# Swaps in a minibinder against a Tsukamurella thioesterase domain-containing protein

The target is a thioesterase domain-containing protein from Tsukamurella.

Target sequence, possibly a single domain of the protein: MTFQELVDYNASLPFNRWAGIEVLSADREEVVLRLERRDDLCQNVGGLHAALIAGVLENACGYALAMHPGAGGLVTQMDTQFLRPAQGEAFLAVGRVIKPGSKQSFSEADFFVEVDGARGPRFATARALIVPS

Starting binder sequence: SSEAIEKLRRMLRQILKQAREDLSVRFLRYDIKKAAREVEESGDPEARRVYEEFERELRRLMREFEAAARAAQ

Predicted starting complex, target first:
Amino acid sequence: MTFQELVDYNASLPFNRWAGIEVLSADREEVVLRLERRDDLCQNVGGLHAALIAGVLENACGYALAMHPGAGGLVTQMDTQFLRPAQGEAFLAVGRVIKPGSKQSFSEADFFVEVDGARGPRFATARALIVPS
Amino acid sequence: SSEAIEKLRRMLRQILKQAREDLSVRFLRYDIKKAAREVEESGDPEARRVYEEFERELRRLMREFEAAARAAQ
């Protein structure tokens, strides 16, 4: 999958359009997603909702594998660590393939607060098992 | 403009700060490429000078990380 194909695929997803999940960069080494804060994306304490955090991390994991030729599949297992409140005006998620495989693949992703146009503190991380569909 | 240069300086300082915290630049590839692209697209000689100063600082940090890694082995 090319970068533009991933951008178009992501933009086709109703949840991703609603949330404003943006693909900034994608190649075989990593995928970078961006999300801007909105109040309706947050929990009562003003940080991003945990379900949204997990959803974006899952996208970053799956999208990372999709950049590999002939690769792709369904995330069948994901563990997520919520390290600190996701407070800020914008956020960057970075996904990578840990190990590609014909029967199962492993990806990881990290989620950061954006500070001055660059990644700042990491507030969540995930690791995903991806199986061909 | 002066405002654009100040924004660039803040971004580059954040990259250096994160590199120090990580003891690595491995995970900052996107951030560094983004800064380089913005400098190139600006065509501003001052932005280029600011970026070159950043590159020198980054190289100094990488040497420090390598030295620290050797000392820990």

All structures and outcomes below are computed predictions, and none has been tested by experiment.

## Variant 1: M11F and D31W

With M11F in the binder's first helix and D31W in its second, computed binding falls far below that of the starting design, which remains the reference. Binder Met11 lies against target Asp116 and Gly117. Binder Asp31 touches target Ala118 and holds Arg119 by a salt bridge and a hydrogen bond to its backbone. The variant cannot be placed reliably. Added bulk or lost charge could be responsible, but the swaps cannot be judged separately.

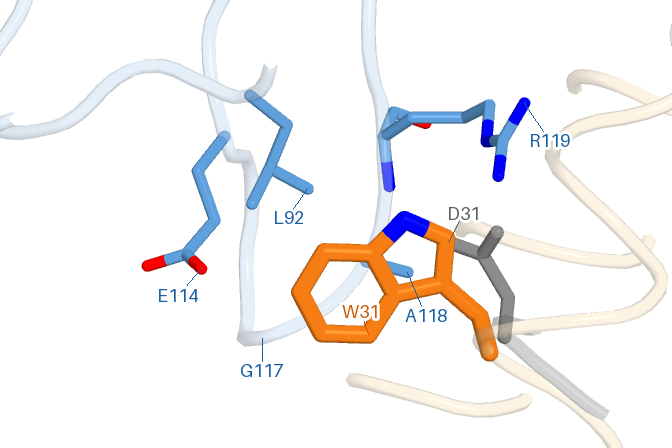
D31W laid onto the earlier design's pose near target Gly117, Ala118 and Arg119, with the old side chain gray, the new one orange and target residues blue. Dashes in these pictures mark polar contacts in a single prediction; the text counts only contacts that most of the models share.

## Variant 2: L28G

L28G, in the loop before the binder's second helix, gives a much poorer predicted binder and is dropped. Leu28 rests against target Arg119, whereas the glycine variant finds no convincing position on the target. Glycine removes the side chain and loosens the backbone, and either effect may matter in this background.

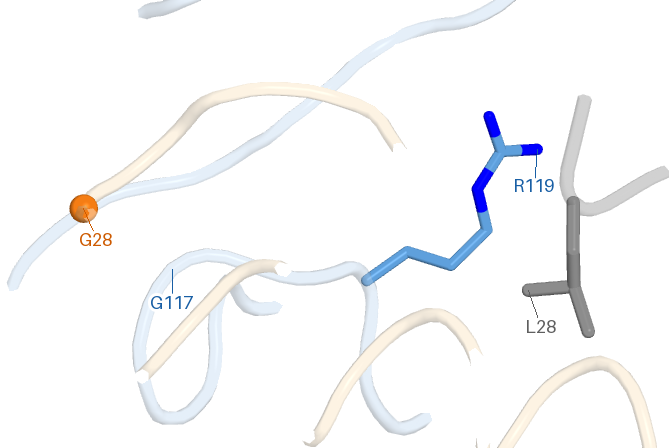
L28G overlaid on the earlier design's pose, beside target Gly117 and Arg119.

## Variant 3: M11N

After M11N in the first helix, the modelled interface deteriorates sharply, so Met11 stays. Methionine covers target loop residues Asp116 and Gly117, and with asparagine no dependable complex emerges. A shorter, polar side chain probably cannot supply the same packing.

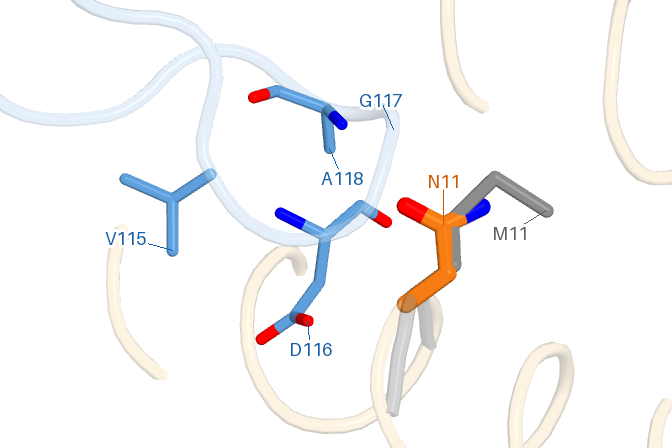
M11N set onto the earlier design's pose, with target Val115, Asp116, Gly117 and Ala118.

## Variant 4: Q14E

The first-helix swap Q14E comes out far behind in the prediction and is not kept. Binder Gln14 touches target Val115 and Ala118 and hydrogen-bonds to the backbone of Arg119. With glutamate, the binder's placement is uncertain. Glutamate has nearly the same shape but is charged and lacks the amide hydrogen-bond donor, which suggests that the neutral amide matters here.

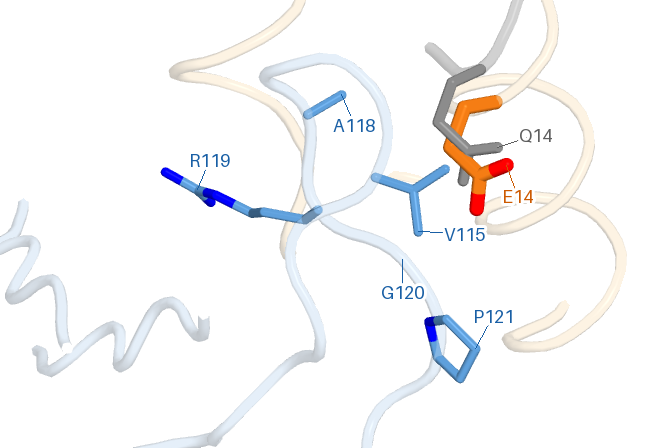
Q14E among target Val115, Ala118, Arg119, Gly120 and Pro121.

## Variant 5: Y30F

Y30F, in the second helix, leaves computed binding essentially level, and the reference keeps its tyrosine. Both rings lie on the target strand residues Leu24, Ser25 and Val32. The hydroxyl therefore appears to add little on this largely nonpolar patch.

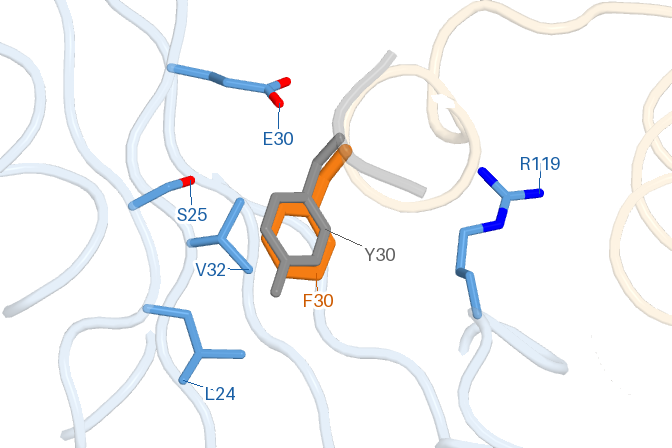
Y30F with target Leu24, Ser25, Glu30 and Val32.

## Variant 6: L23G

L23G, in the loop after the first helix, is predicted to stabilize the complex greatly and becomes the reference. Neither leucine nor glycine makes lasting contact with the target, but other residues change partners. Binder Asp22 gains a salt bridge to target Arg119, while binder Arg26 gains a backbone hydrogen bond to target Arg96 and a salt bridge to Glu108. In exchange, target Arg119 loses its backbone hydrogen bond with binder Phe27 and its salt bridge with binder Asp31. Glycine allows backbone angles that leucine disfavors, so it may let the loop settle more comfortably against the target.

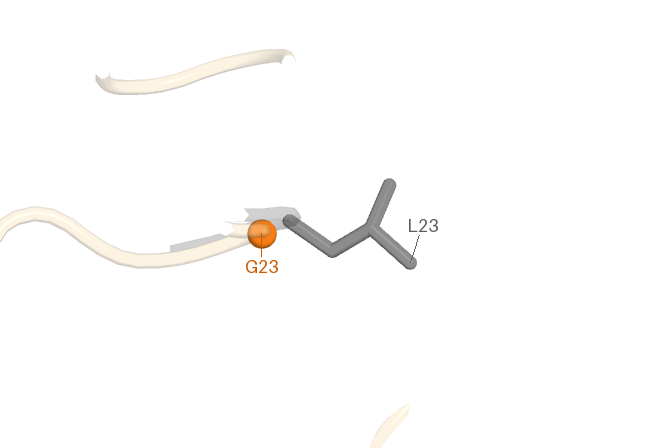
L23G, with no target residue near enough to be drawn.

## Variant 7: Y30H

Computed binding drops steeply with Y30H in the second helix, and the swap is discarded. Tyrosine covers target Leu24, Ser25 and Val32, while the histidine variant has no trustworthy placement. Since phenylalanine is tolerated, the likely problem is histidine's smaller, more polar ring.

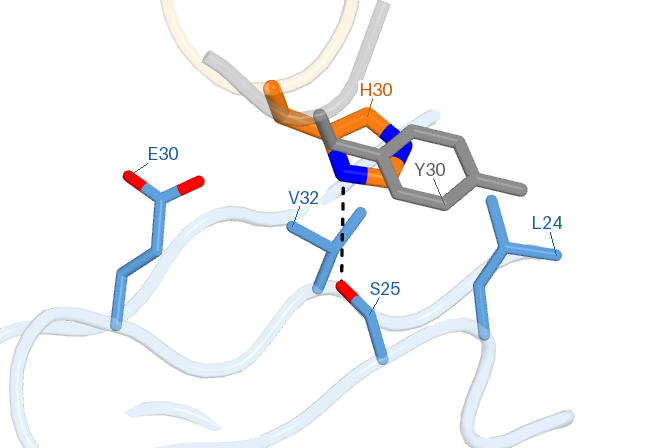
Y30H beside target Leu24, Ser25, Glu30 and Val32.

## Variant 8: Q18M and R59E

Together, Q18M in the first helix and R59E in the third make a better predicted binder, and both enter the reference. Met18 lies against target Arg119 and Gly120, as Gln18 does, and position 59 has no persistent target contact with either side chain. Methionine may suit the aliphatic part of Arg119 better, or the charge reversal may act indirectly. Neither swap can be credited alone.

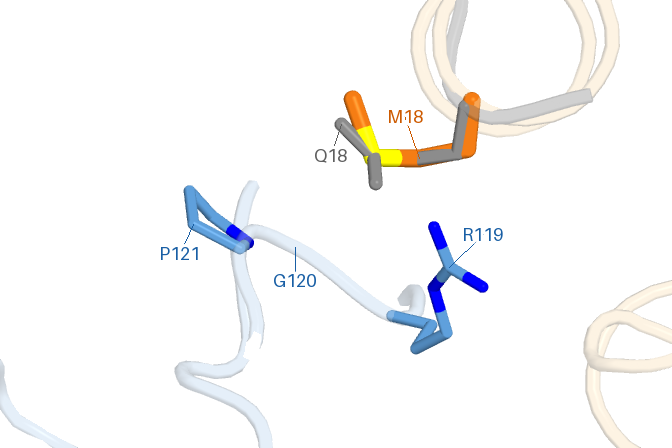
Q18M next to target Arg119, Gly120 and Pro121.

## Variant 9: D22M

With D22M at the end of the first helix, the modelled interface deteriorates, so Asp22 is retained. Its salt bridge to target Arg119 disappears, and methionine finds no lasting partner. Binder Phe27 and Asp31 recover their earlier bonds to Arg119, but Phe27 leaves target Phe112. Binder Arg26 loses its bridge to target Glu108, along with a close approach to the like-charged Arg96. The swap seems to undo part of the rearrangement that accompanies L23G.

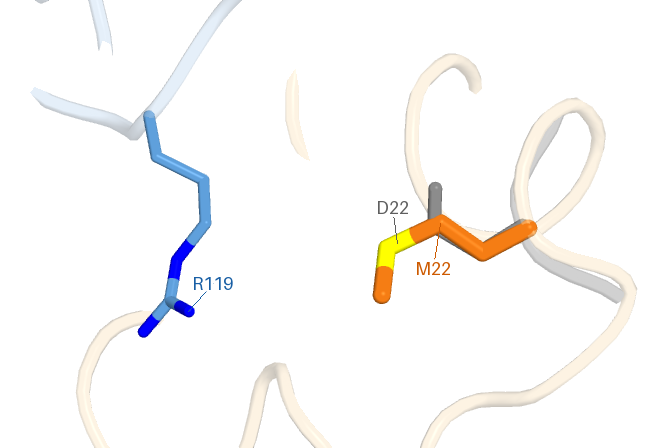
D22M shown with target Arg119.

## Variant 10: M11F and D31E

Pairing M11F in the first helix with D31E in the second is predicted to destabilize the complex severely, and neither is kept. Phe11 retains methionine's contact with target Gly117 and adds Ala118. Glu31, like aspartate, touches target Ala118 and Arg119 and bonds to the latter's backbone. However, binder Ile15 comes away from Ala118, and binder Lys34 loses its hydrogen bond to the Gly117 backbone. The larger side chains may displace their neighbors from this target loop.

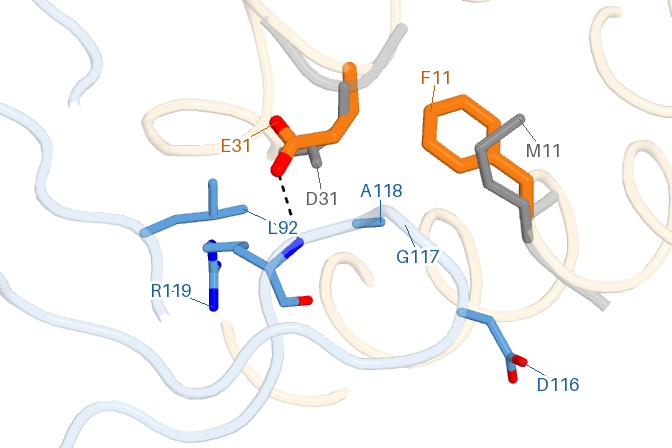
D31E and M11F around target Asp116, Gly117, Ala118 and Arg119.

## Variant 11: D31E

On its own, D31E falls far behind in the prediction, leaving the reference unchanged. Glutamate preserves aspartate's contacts with target Ala118 and Arg119, yet binder Ile15 again loses Ala118. Binder Phe27 gains a backbone hydrogen bond to Arg119 but parts from target Phe112. An extra methylene may be enough to disturb the packing in this setting, so the previous result need not be due to Phe11.

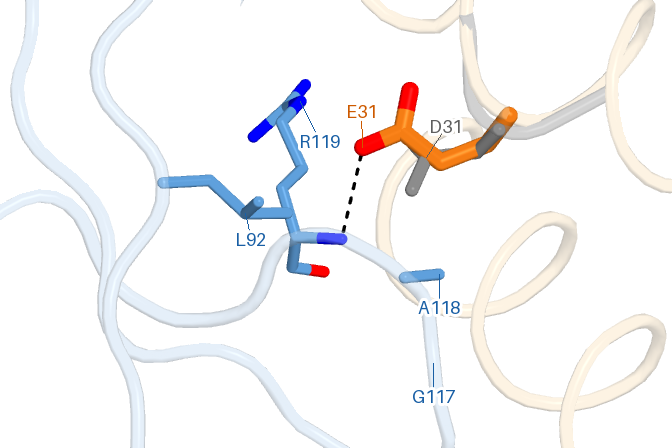
D31E near target Leu92, Gly117, Ala118 and Arg119.

## Variant 12: L28G and D31E

When the loop swap L28G accompanies D31E, computed binding is about the same as for the reference, which stays in place. Gly28 only grazes target Arg119, where leucine rests against it, and Glu31 adds a salt bridge to that arginine. Binder Met18 and Asp22 lose their contacts with Arg119, and binder Ile15 loses target Ala118.

Each swap alone is very costly in the prediction, although that result for L28G comes from the starting design. Removing leucine may give the longer glutamate room to pair with Arg119, offsetting the losses.

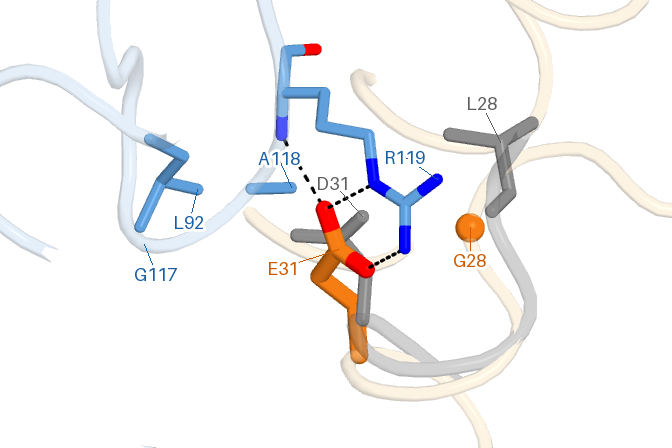
D31E and L28G with target Leu92, Gly117, Ala118 and Arg119.

## Variant 13: M18Q and F27D

M18Q in the first helix and F27D in the loop yield a far poorer predicted binder and are set aside. Gln18 keeps target Gly120 but loses Arg119. Binder Phe27 lies against target Arg96, Phe112 and Arg119, and aspartate replaces this packing with a salt bridge to Arg96 and a backbone hydrogen bond to Arg119. Binder Arg26 also loses its bridge to target Glu108. The new polar bonds may be a poor substitute for the ring, though the reversion at 18 could share the blame.

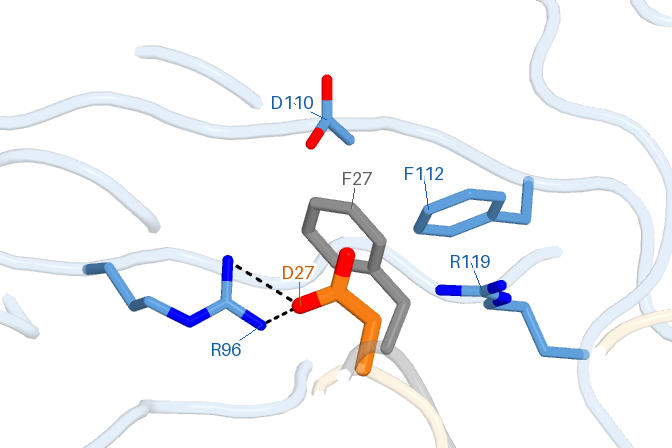
F27D among target Arg96, Asp110, Phe112 and Arg119.

## Variant 14: M18Q and D31N

With M18Q in the first helix and D31N in the second, computed binding goes down heavily, and the reference stands. Binder Met18 contacts target Arg119 and Gly120, and binder Asp31 contacts Ala118 and Arg119, but the variant's position is too uncertain to assign contacts. Asparagine keeps aspartate's size without its charge, which may matter beside an arginine, although its effect is not isolated.

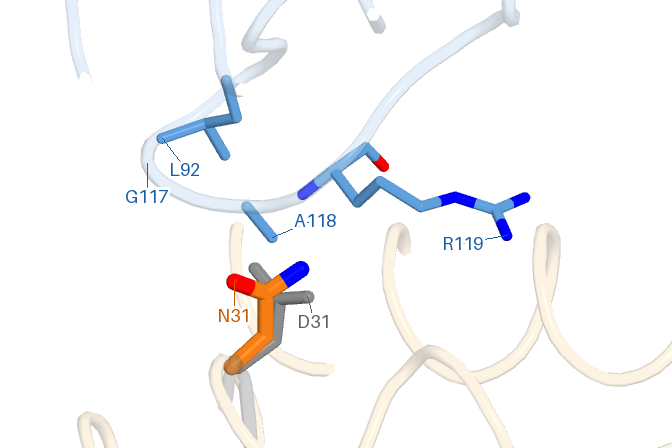
D31N superposed on the earlier design's pose, near target Gly117, Ala118 and Arg119.

## Variant 15: Y30Q and K33P

The second-helix swaps Y30Q and K33P are predicted to destabilize the complex strongly and go no further. In the reference, Tyr30 covers target Leu24, Ser25 and Val32, while Lys33 just brushes target Asp27. No reliable arrangement appears for the variant. Glutamine removes the ring and proline tends to break helices, so either could account for the loss.

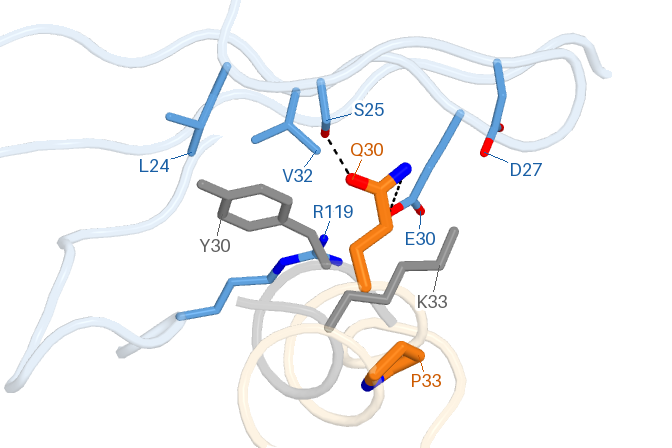
Y30Q and K33P with target Leu24, Ser25, Asp27 and Val32.

## Variant 16: V50A

V50A, in the third helix, comes out ahead in the prediction and is carried forward in the new reference. Neither valine nor alanine has a sustained contact with the target, so the contacts do not explain the gain. Alanine's greater preference for helices could help the binder's own fold.

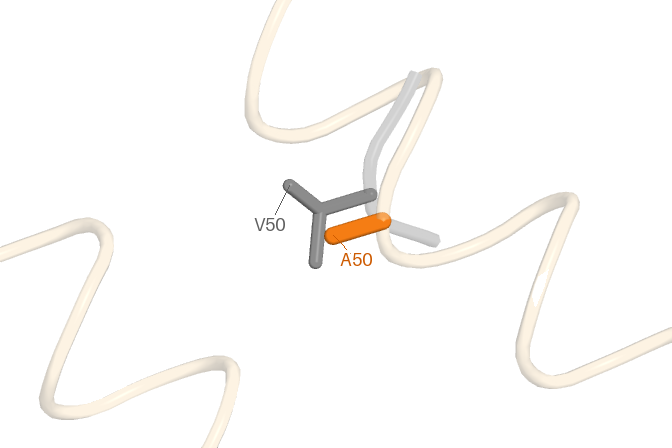
V50A, with no target residue within drawing distance.

## Variant 17: M11L and R29A

Under M11L in the first helix and R29A in the second, the modelled interface deteriorates drastically, and both are rejected. Binder Met11 touches target Gly117, while binder Arg29 forms salt bridges with target Asp27 and Glu30 and leans on Glu29. The variant has no well-defined placement. Losing a positive charge at this acidic patch is a plausible cause, but branched leucine may also fit poorly.

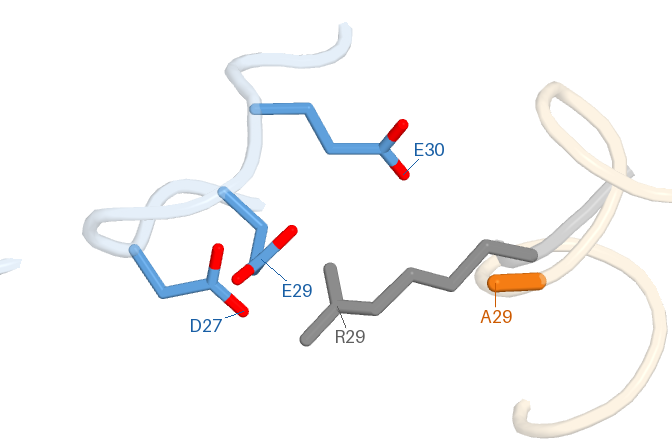
R29A laid onto the earlier design's pose, with target Asp27, Glu29 and Glu30.

## Variant 18: Y30L

The second-helix swap Y30L makes a much poorer predicted binder, so tyrosine remains. Its ring sits on target Leu24, Ser25 and Val32, whereas leucine leaves the binder without a credible position. Hydrophobicity alone appears insufficient, and the patch probably needs a broad, flat ring.

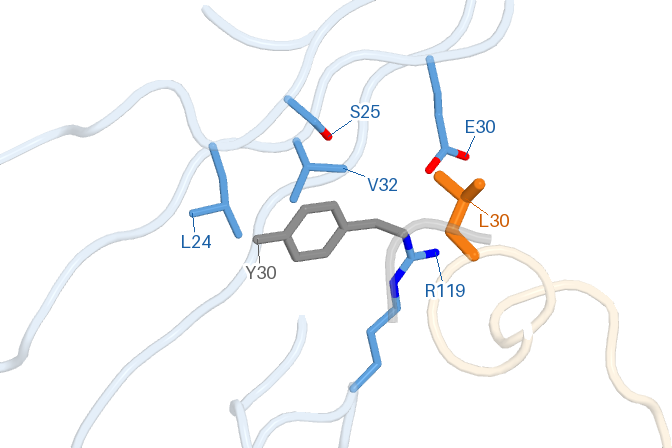
Y30L alongside target Leu24, Ser25, Glu30 and Val32.

## The resulting design

The best design overall is variant 16, which carries Q18M, L23G, V50A and R59E. It is a far better predicted binder than the starting design, and its interface is modelled with confidence.

Final binder sequence: SSEAIEKLRRMLRQILKMAREDGSVRFLRYDIKKAAREVEESGDPEARRAYEEFERELERLMREFEAAARAAQ

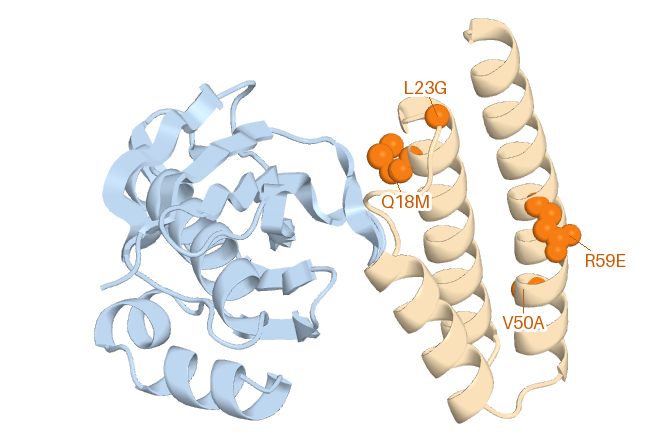
The whole final complex, with the target pale blue, the binder pale orange and the side chains that differ from the start as orange spheres.

## What this target wants from a binder

The predictions favor a binder that surrounds the target stretch from Val115 to Gly120, especially Arg119. On the binder, this means a neutral amide at Gln14 and a short acid at Asp31, both bonding to the Arg119 backbone, with Asp22 pairing with its charge. Binder Met11, Met18, Phe27 and Leu28 provide nonpolar packing, although the evidence at 18 and 27 comes only from paired swaps. Binder Arg10 and Lys34 also hold this stretch but are never varied.

On the target's Leu24, Ser25 and Val32 patch, the predictions favor tyrosine or phenylalanine at binder position 30. Positive side chains appear to suit the acidic sites: in the final model, binder Arg29 pairs with target Asp27 and Glu30, binder Lys33 with Asp27, and binder Arg26 with Glu108. Away from direct contact, glycine at 23 and alanine at 50 both raise computed binding.

The binder changes that the predictions disfavor are histidine or leucine at 30, glutamate at 14, asparagine at 11 and methionine at 22. Glycine at 28 and glutamate at 31 are tolerated together but bring no predicted gain, and each is best avoided alone.